The chemical problem at this site was to satisfy two kinds of surface at once. A helix presented greasy side chains interspersed with polar and charged ones, while a nearby strand offered backbone groups for hydrogen bonding. Both belonged to our target, a type I restriction enzyme R protein N-terminal domain-containing protein from Gammaproteobacteria.

The target's sequence: MNAVGNKVFQALTRFLKQDLDLLEIDANERTITHRVAIYLQELFPEMDVDCEYNRDDHDPKEMYLPGGEGDAYDTDAQTVYPDIIVHRRKTGENLLVMEFKKTSSRVDDKKDFMKLHEFKTQLRYQYAIFVEFDVGFSSIGISRVEWVNA

The starting minibinder, 70 residues long: PREVKVEVYVPEGVNLPEVADEAREEARRRVGDEPANIEVTLYNERTGWPLMTVYYKADGSVGTAKFPVR

This is the structural model for those sequences.
């Protein structure tokens, strides 16, 4: 396992140990993202770990989703907000992008994998990973950890 | 509760949940009746890569993380 993979393993294991109760209650996905981001930042101390970050390290690429009023114009552009990234701001160093999903979600995961593929190809993220969390009463944990090739 | 960590290296083809349960039972015997959280991580013995972690909490809850590496 490469060094990034080992750190992702450590962050997810720490989440399992520290925050299992969040999965028991089917906590909001952003709550899960926040906890994992804390552990990732500790493991990548010289990087920036950001959640729902939609900027490049230079001037913003033009992807707008104005709240409500720009919907007609935004149907021609897709806005991509990754759950977690590990990067160096103001540089071209884009190391890791992650997408999370809970098993309670009824949304197909095709969009998640398409987003990860686009982050690798368009913004040159070195690693892209999809993580699915089991939530609820009888089976809790991390059911899927899938690396995206591009 | 007491924190116990167990690492087990396994050959390919073993039943991972069964191995994890055996490791948990052995750890349980070592701590007796003491409340304990037991972390079991199974590794591929050839490559050293993690395959699965099971966290058995003292309150009876169990969390499982699967790490398919490819």
């Amino acid at each position: 396992m490469n060094a990034v993979g080992n750190k992702v393993f450590q962050a997810l294991t720490r989440f399992l140990k520290q925050d299992l109760d969040l999965l028991e209650i089917d906590a909001n996905e952003r709550t899960i993202t926040h906890r994992v981001a804390i552990y990732l930042q500790e493991l990548f101390p010289e990087m920036d770990v950001d959640c729902e970050y939609n900027r490049d390290d230079h001037d913003p690429k033009e992807m707008y989703l104005p709240g409500g009023e720009g919907d007609a114009y935004d149907t021609d552009a897709q806005t991509v907000y990754p759950d977690i990234i590990v990067h160096r701001r103001k540089t071209g160093e884009n190391l890791l992008v992650m997408e999370f999903k809970k098993t309670s979600s009824r949304v197909d995961d095709k969009k998640d994998f398409m987003k990860l593929h686009e982050f690798k190809t368009q913004l040159r993220y070195q690693y892209a990973i999809f993580v699915e969390f089991d939530v609820g009463f009888s089976s809790i944990g991390i059911s899927r950890v899938e690396w995206v090739n591009a | 509760p007491r924190e116990v960590k167990v690492e087990v290296y396994v050959p390919e083809g073993v039943n991972l949940p069964e191995v994890a349960d055996e490791a948990r039972e052995e750890a349980r015997r070592r701590v007796g009746d003491e409340p304990a959280n037991i972390e079991v991580t199974l590794y591929n013995e050839r490559t050293g890569w993690p395959l699965m972690t099971v966290y058995y909490k003292a309150d009876g809850s169990v969390g499982t993380a699967k790490f398919p590496v490819r």

Every structure here was computed, and every effect on binding was a judgment drawn from a predicted interface, with nothing measured.

At the start, the binder's fourth strand made backbone hydrogen bonds to the target's Ile140 and Ile142, while its sheet covered the target's helix from Phe9 to Leu20. Each design was made from the best one so far, which I'll call the template, and compared with it. Changes were always to the binder.

We began with phenylalanine 67 to tyrosine, and in this variant the predicted hold on the target was far weaker. Phe67, on the fourth strand, had nestled against the target's Phe9, Leu12 and Val145. With tyrosine, the binder could not be placed reliably. A hydroxyl is costly to bury without a hydrogen-bonding partner, so this oily patch probably had no use for one.

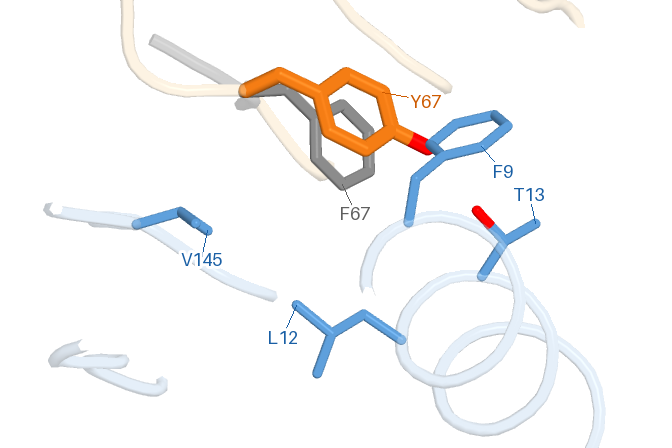
Phenylalanine 67 to tyrosine, overlaid on the earlier pose near the target's Phe9, Leu12, Thr13 and Val145, with the old side chain gray, the new one orange and target residues blue. These views use one predicted model apiece and draw its polar contacts as dashes; the discussion ignores those that don't recur across predictions.

The binder with lysine 57 to leucine was predicted to be a much weaker hit than the template. Lys57, on the third strand, had rested against the target's Leu20, and the variant's position was too uncertain to read contacts from. Leucine beside leucine sounds attractive, but lysine can offer its carbon chain while keeping its charge in water, and perhaps that combination mattered.

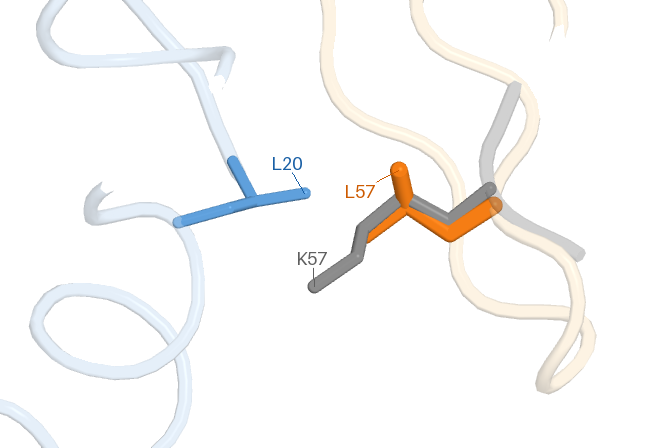
Lysine 57 to leucine, with the target's Leu20.

Tyrosine 55 to histidine, together with phenylalanine 67 to tyrosine, greatly weakened predicted binding. Tyr55, on the third strand, had covered the target's Leu16 and Lys17, and again no trustworthy pose emerged. Histidine is smaller and more polar, but Tyr67 alone had already caused a large loss, so we could not judge the histidine separately.

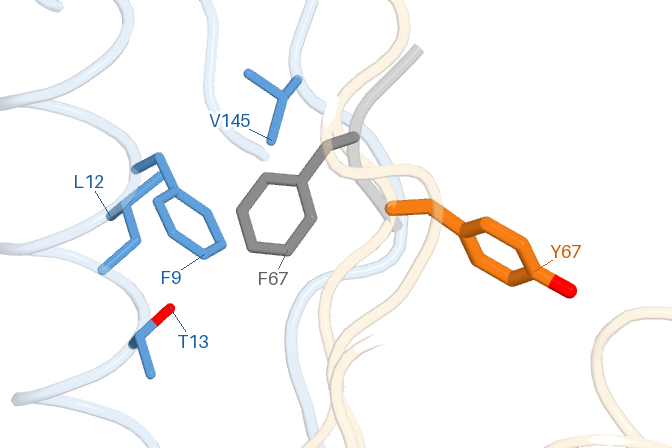
The phenylalanine 67 to tyrosine change in this design, overlaid on the earlier pose near the target's Phe9, Leu12, Thr13 and Val145.

In the proline 68 to lysine variant, the modelled hold was far weaker. Pro68, in the loop after the fourth strand, had leaned on the target's Val145. Lysine found no lasting partner, and the binder adopted a different pose. Proline's ring both restrains the backbone and supplies a nonpolar surface, and losing either could have mattered.

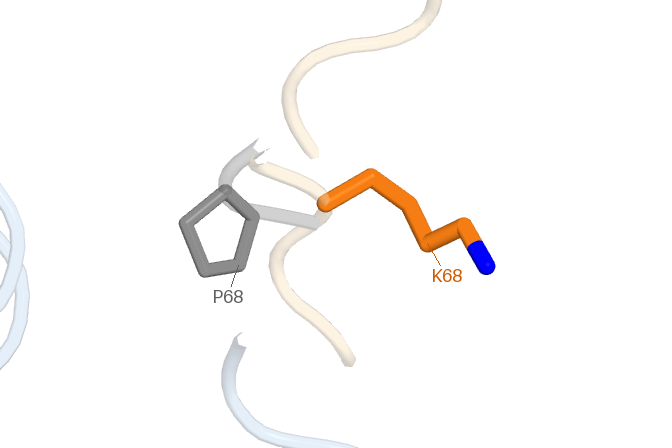
Proline 68 to lysine, with the old binder overlaid on the new pose and no target residue near enough to draw.

Next came threonine 53 to methionine with glycine 63 to alanine, a stronger predicted hit than the template. On the third strand, Thr53 had only grazed the target's Phe9, Thr13 and Leu16, whereas methionine settled against Thr13 and Leu16. On the fourth, Gly63 had skimmed Leu16, Leu20 and Ile140, whereas alanine's methyl group met Leu20. The binder's Tyr55 gave up its contact with Leu16. Added nonpolar surface plausibly fitted the helix more snugly, though neither change could be credited alone. Both were carried forward in the new template.

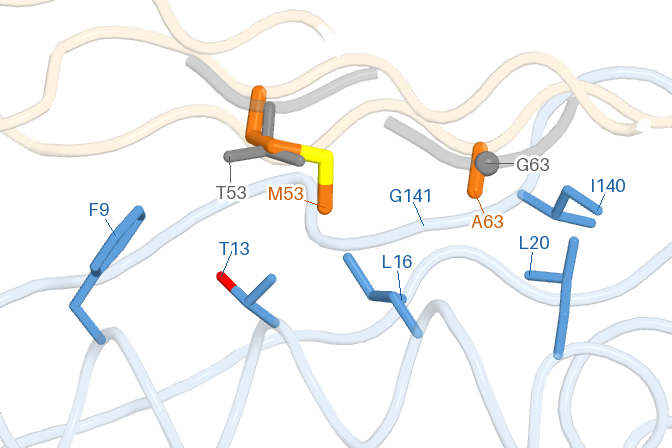
Threonine 53 to methionine and glycine 63 to alanine, among the target's Phe9, Thr13, Leu16, Leu20, Ile140 and Gly141.

Glutamate 22 to arginine strengthened predicted binding. This position lay in the binder's first helix, and neither side chain touched the target consistently. The charge was reversed, but the contacts did not explain the gain. Arg22 joined the template.

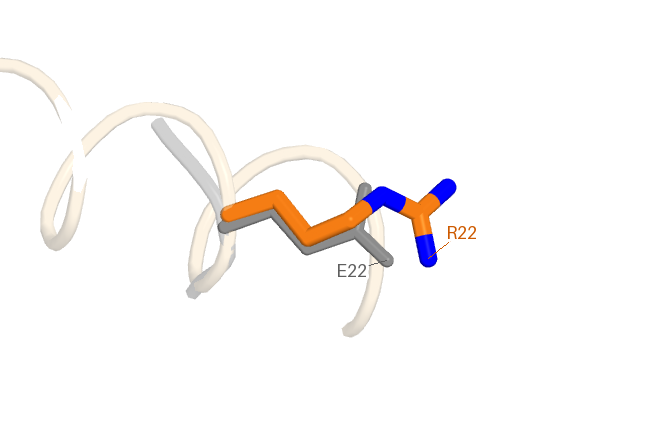
Glutamate 22 to arginine, with no target residue close enough to show.

With lysine 57 to arginine, the binder's hold was computed to be weaker. Lys57 by now only brushed the target's Leu20, and arginine did the same. Elsewhere, the binder's Trp49 left the target's Asn2 and Gly5 for Phe9, while its Thr41 lost Phe9. Keeping the positive charge was apparently not enough, and the broader arginine tip may have shifted the fit.

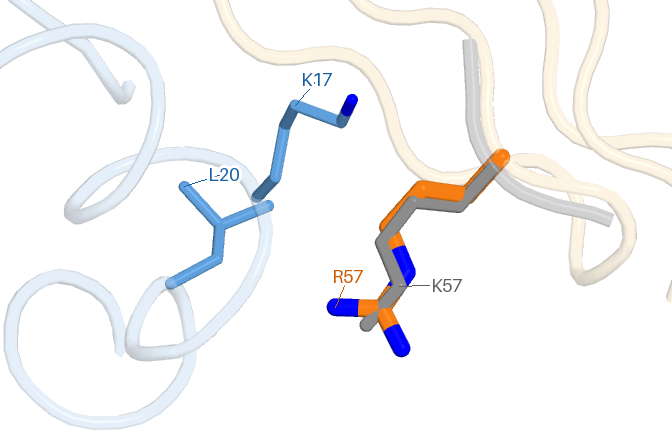
Lysine 57 to arginine, beside the target's Lys17 and Leu20.

The design with valine 62 to lysine was also a weaker predicted hit than the template. Both side chains, on the fourth strand, made only glancing contact with the target's Ile140, but the binder's Trp49 slipped away from Asn2 and Gly5. Valine favors strand geometry, so its role may have been to support the binder's own sheet.

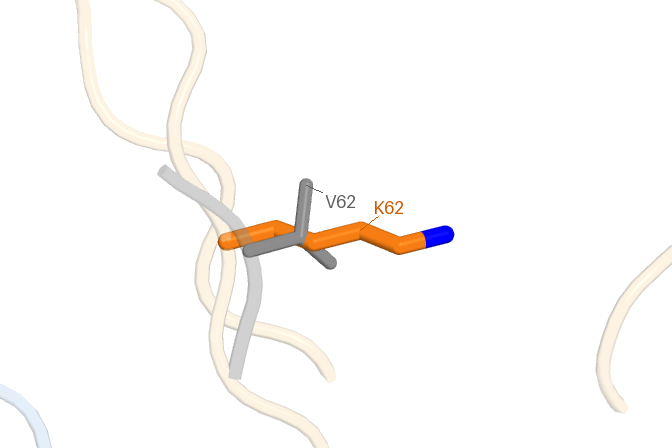
Valine 62 to lysine, with no target residue within drawing range.

Glutamate 39 to serine, combined with lysine 66 to glutamine, sharply weakened modelled binding. Glu39, on the second strand, had lain against the target's Lys17 and formed a salt bridge with it; the short, neutral serine hardly reached it. Gln66 kept the backbone hydrogen bond to the target's Ile142. The binder's Lys57 and Ala63 gained contact with Leu20 and Ile140 respectively, while Trp49 lost Asn2 and Gly5. The missing salt bridge was the natural suspect, but neither change was tested alone.

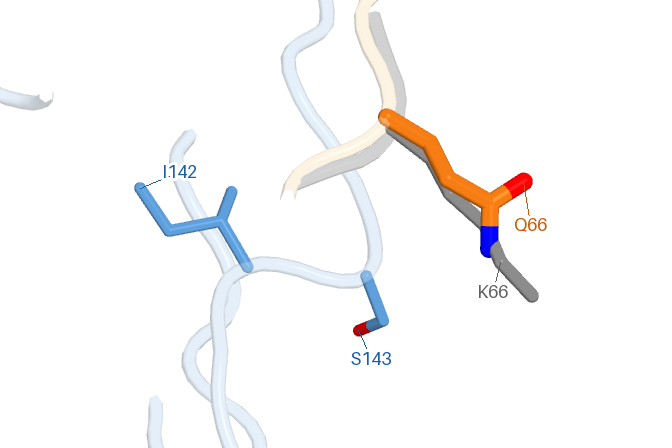
The lysine 66 to glutamine change in this design, beside the target's Ile142 and Ser143.

In the arginine 70 to isoleucine variant, the expected hold was weaker. Arg70, the binder's last residue, had lain against the target's Trp147, and isoleucine made no persistent contact. Arginine's long reach and flat, charged tip can suit an aromatic ring, which may be what the short, branched replacement lacked.

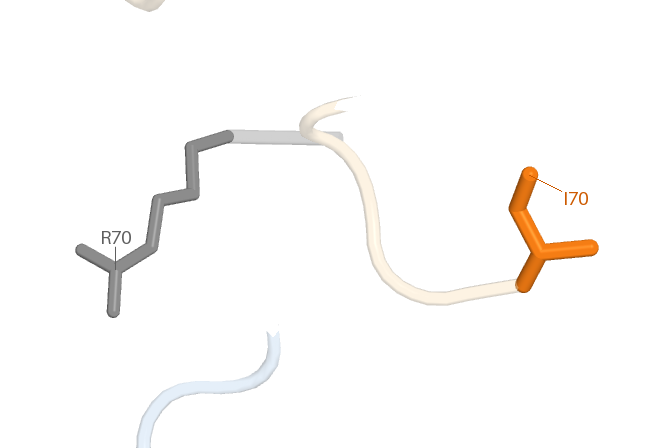
Arginine 70 to isoleucine, with the old binder overlaid on the new pose and no target residue near enough to draw.

The binder with threonine 41 to valine was predicted to be a hit comparable to the template. Both of these similarly shaped side chains met the target's Phe9 from the second strand, while the binder's Met53 traded Leu16 for Lys17. The hydroxyl seemed dispensable, but removing it brought no advantage, and we kept threonine.

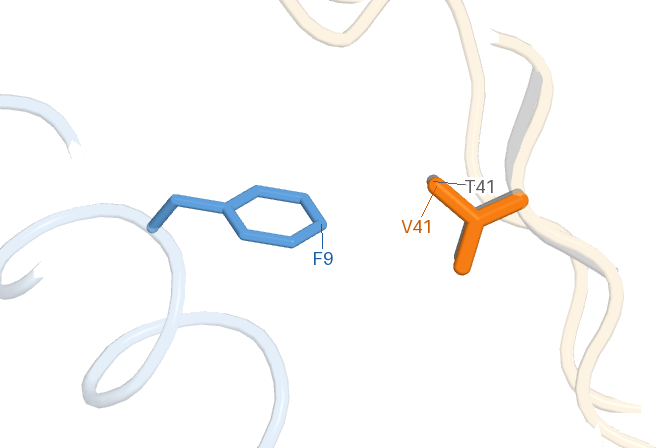
Threonine 41 to valine, against the target's Phe9.

Methionine 52 to arginine strengthened computed binding. Neither residue at this third-strand position engaged the target steadily, so the contacts again offered no explanation. Arg52 went into the template.

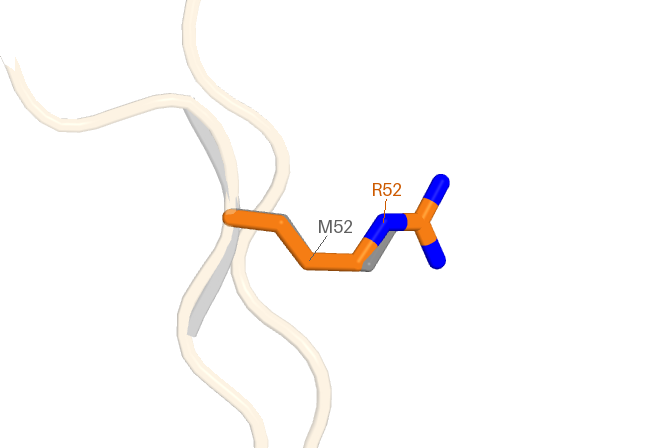
Methionine 52 to arginine, with no target residue close enough to appear.

With alanine 65 to valine, the predicted hold was far weaker. Valine still met the target's Ile142 from the fourth strand, as alanine had. However, the binder's Glu39 no longer lay snugly against Lys17, Thr41 lost Phe9, and Trp49 lost Asn2. The space probably suited a single methyl group, so that a branched side chain disturbed the seating of the sheet.

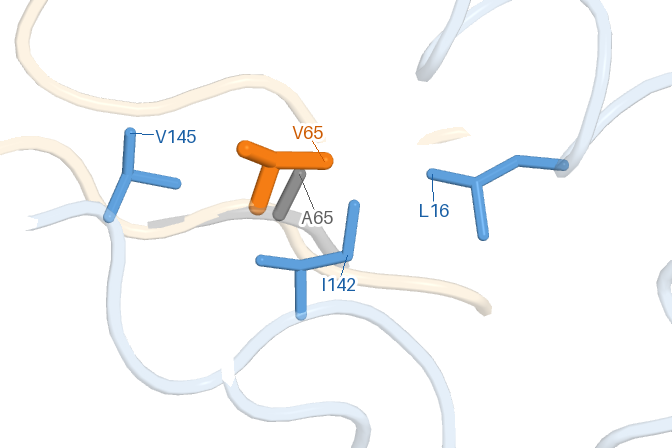
Alanine 65 to valine, among the target's Leu16, Ile142 and Val145.

The phenylalanine 67 to methionine design was a much weaker modelled hit than the template. Methionine preserved the contacts with the target's Phe9 and Val145. The binder's Met53 gained Phe9 and Lys66 gained Ser143, but Trp49 lost Gly5 and Arg70 lost Trp147. Taken with the tyrosine result, this suggested a patch that needed both the shape of a rigid ring and a wholly nonpolar surface.

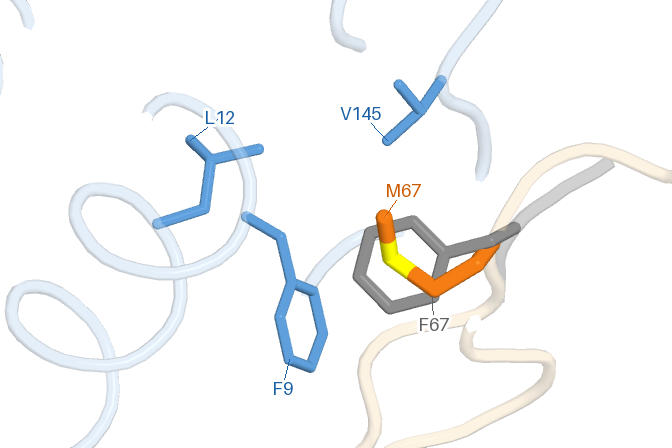
Phenylalanine 67 to methionine, beside the target's Phe9, Leu12 and Val145.

Lysine 57 to glutamine, along with alanine 65 to glycine, greatly weakened predicted binding. Gln57 only brushed the target's Leu20, as lysine had. Gly65 gave up alanine's close fit against Ile142, merely grazing that residue and Leu16. The binder's Thr41 also lost Phe9, and Arg70 lost Trp147. Removing the methyl group may have left a gap, but other replacements of Lys57 had hurt too, so the blame could not be assigned.

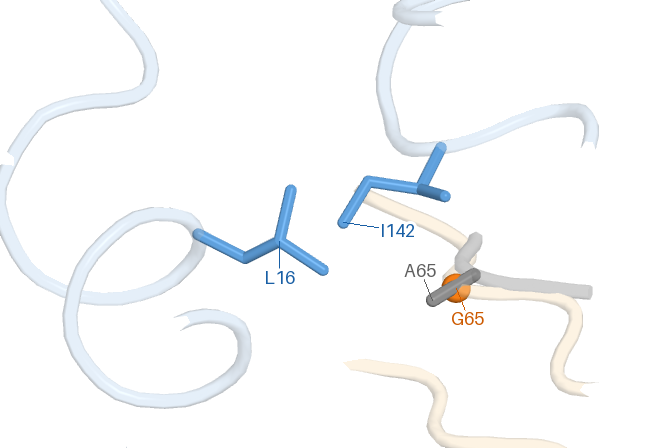
The alanine 65 to glycine change in this design, near the target's Leu16 and Ile142.

In the arginine 70 to tryptophan variant, the computed hold was far weaker. Tryptophan kept the contact with the target's Trp147 and added Val145, while the binder's Trp49 lost Asn2. Extra local contact thus did not mean a better design. As with isoleucine, the loss of arginine's charge or flexibility may have been responsible.

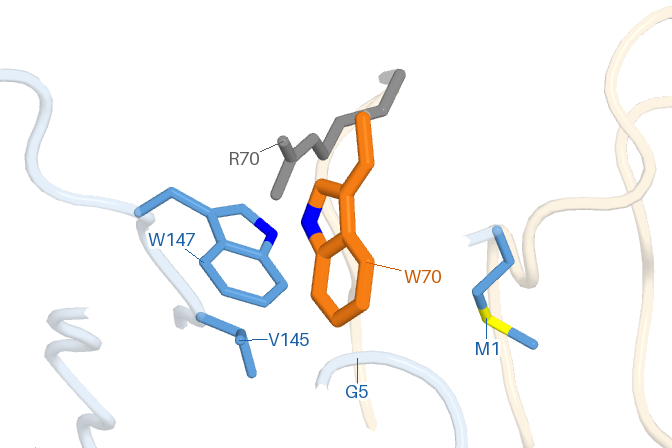
Arginine 70 to tryptophan, with the target's Met1, Gly5, Val145 and Trp147.

The best design overall therefore carried Arg22, Arg52, Met53 and Ala63. It was predicted to bind far better than the starting binder, with a confidently modelled interface.

Its sequence: PREVKVEVYVPEGVNLPEVADRAREEARRRVGDEPANIEVTLYNERTGWPLRMVYYKADGSVATAKFPVR

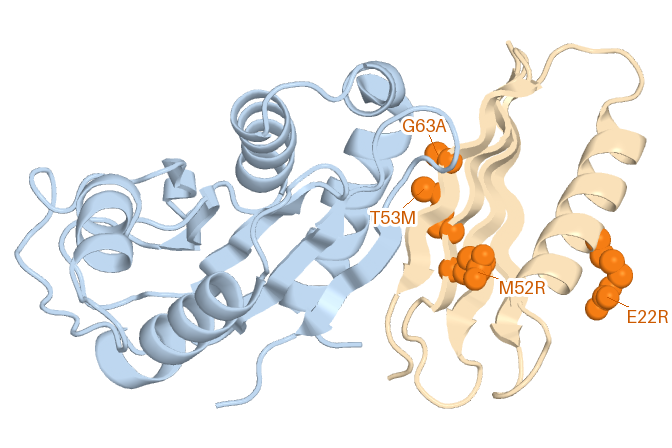
The whole final complex, with the target pale blue, the binder pale orange and the side chains that differ from the start as orange spheres.

So what did this target want? The predictions favored a binder strand paired through the backbone of Thr64 and Lys66 with the target's Ile140 and Ile142, carrying closely fitted nonpolar groups: a small alanine at 65 against Ile142, phenylalanine at 67 against Phe9 and Val145, and proline just beyond at 68.

Over the target's helix, they favored Met53 and Ala63 as a pair, covering Thr13, Leu16 and Leu20, and accepted threonine or valine at 41. The best design also kept Glu39 and Tyr55 against the target's Lys17, and Trp49 and Pro50 near its amino terminus, though none was tested alone. Lysine was preferred at 57, valine at 62, and arginine at 70 beside the target's Trp147. Arginines at 22 and 52 were favored for reasons the contacts did not reveal.

The things to avoid, by these predictions, were a hydroxyl or a flexible chain at 67, extra bulk at 65, lysine at 62 or 68, and hydrophobic replacements for the charged residues at 57 and 70.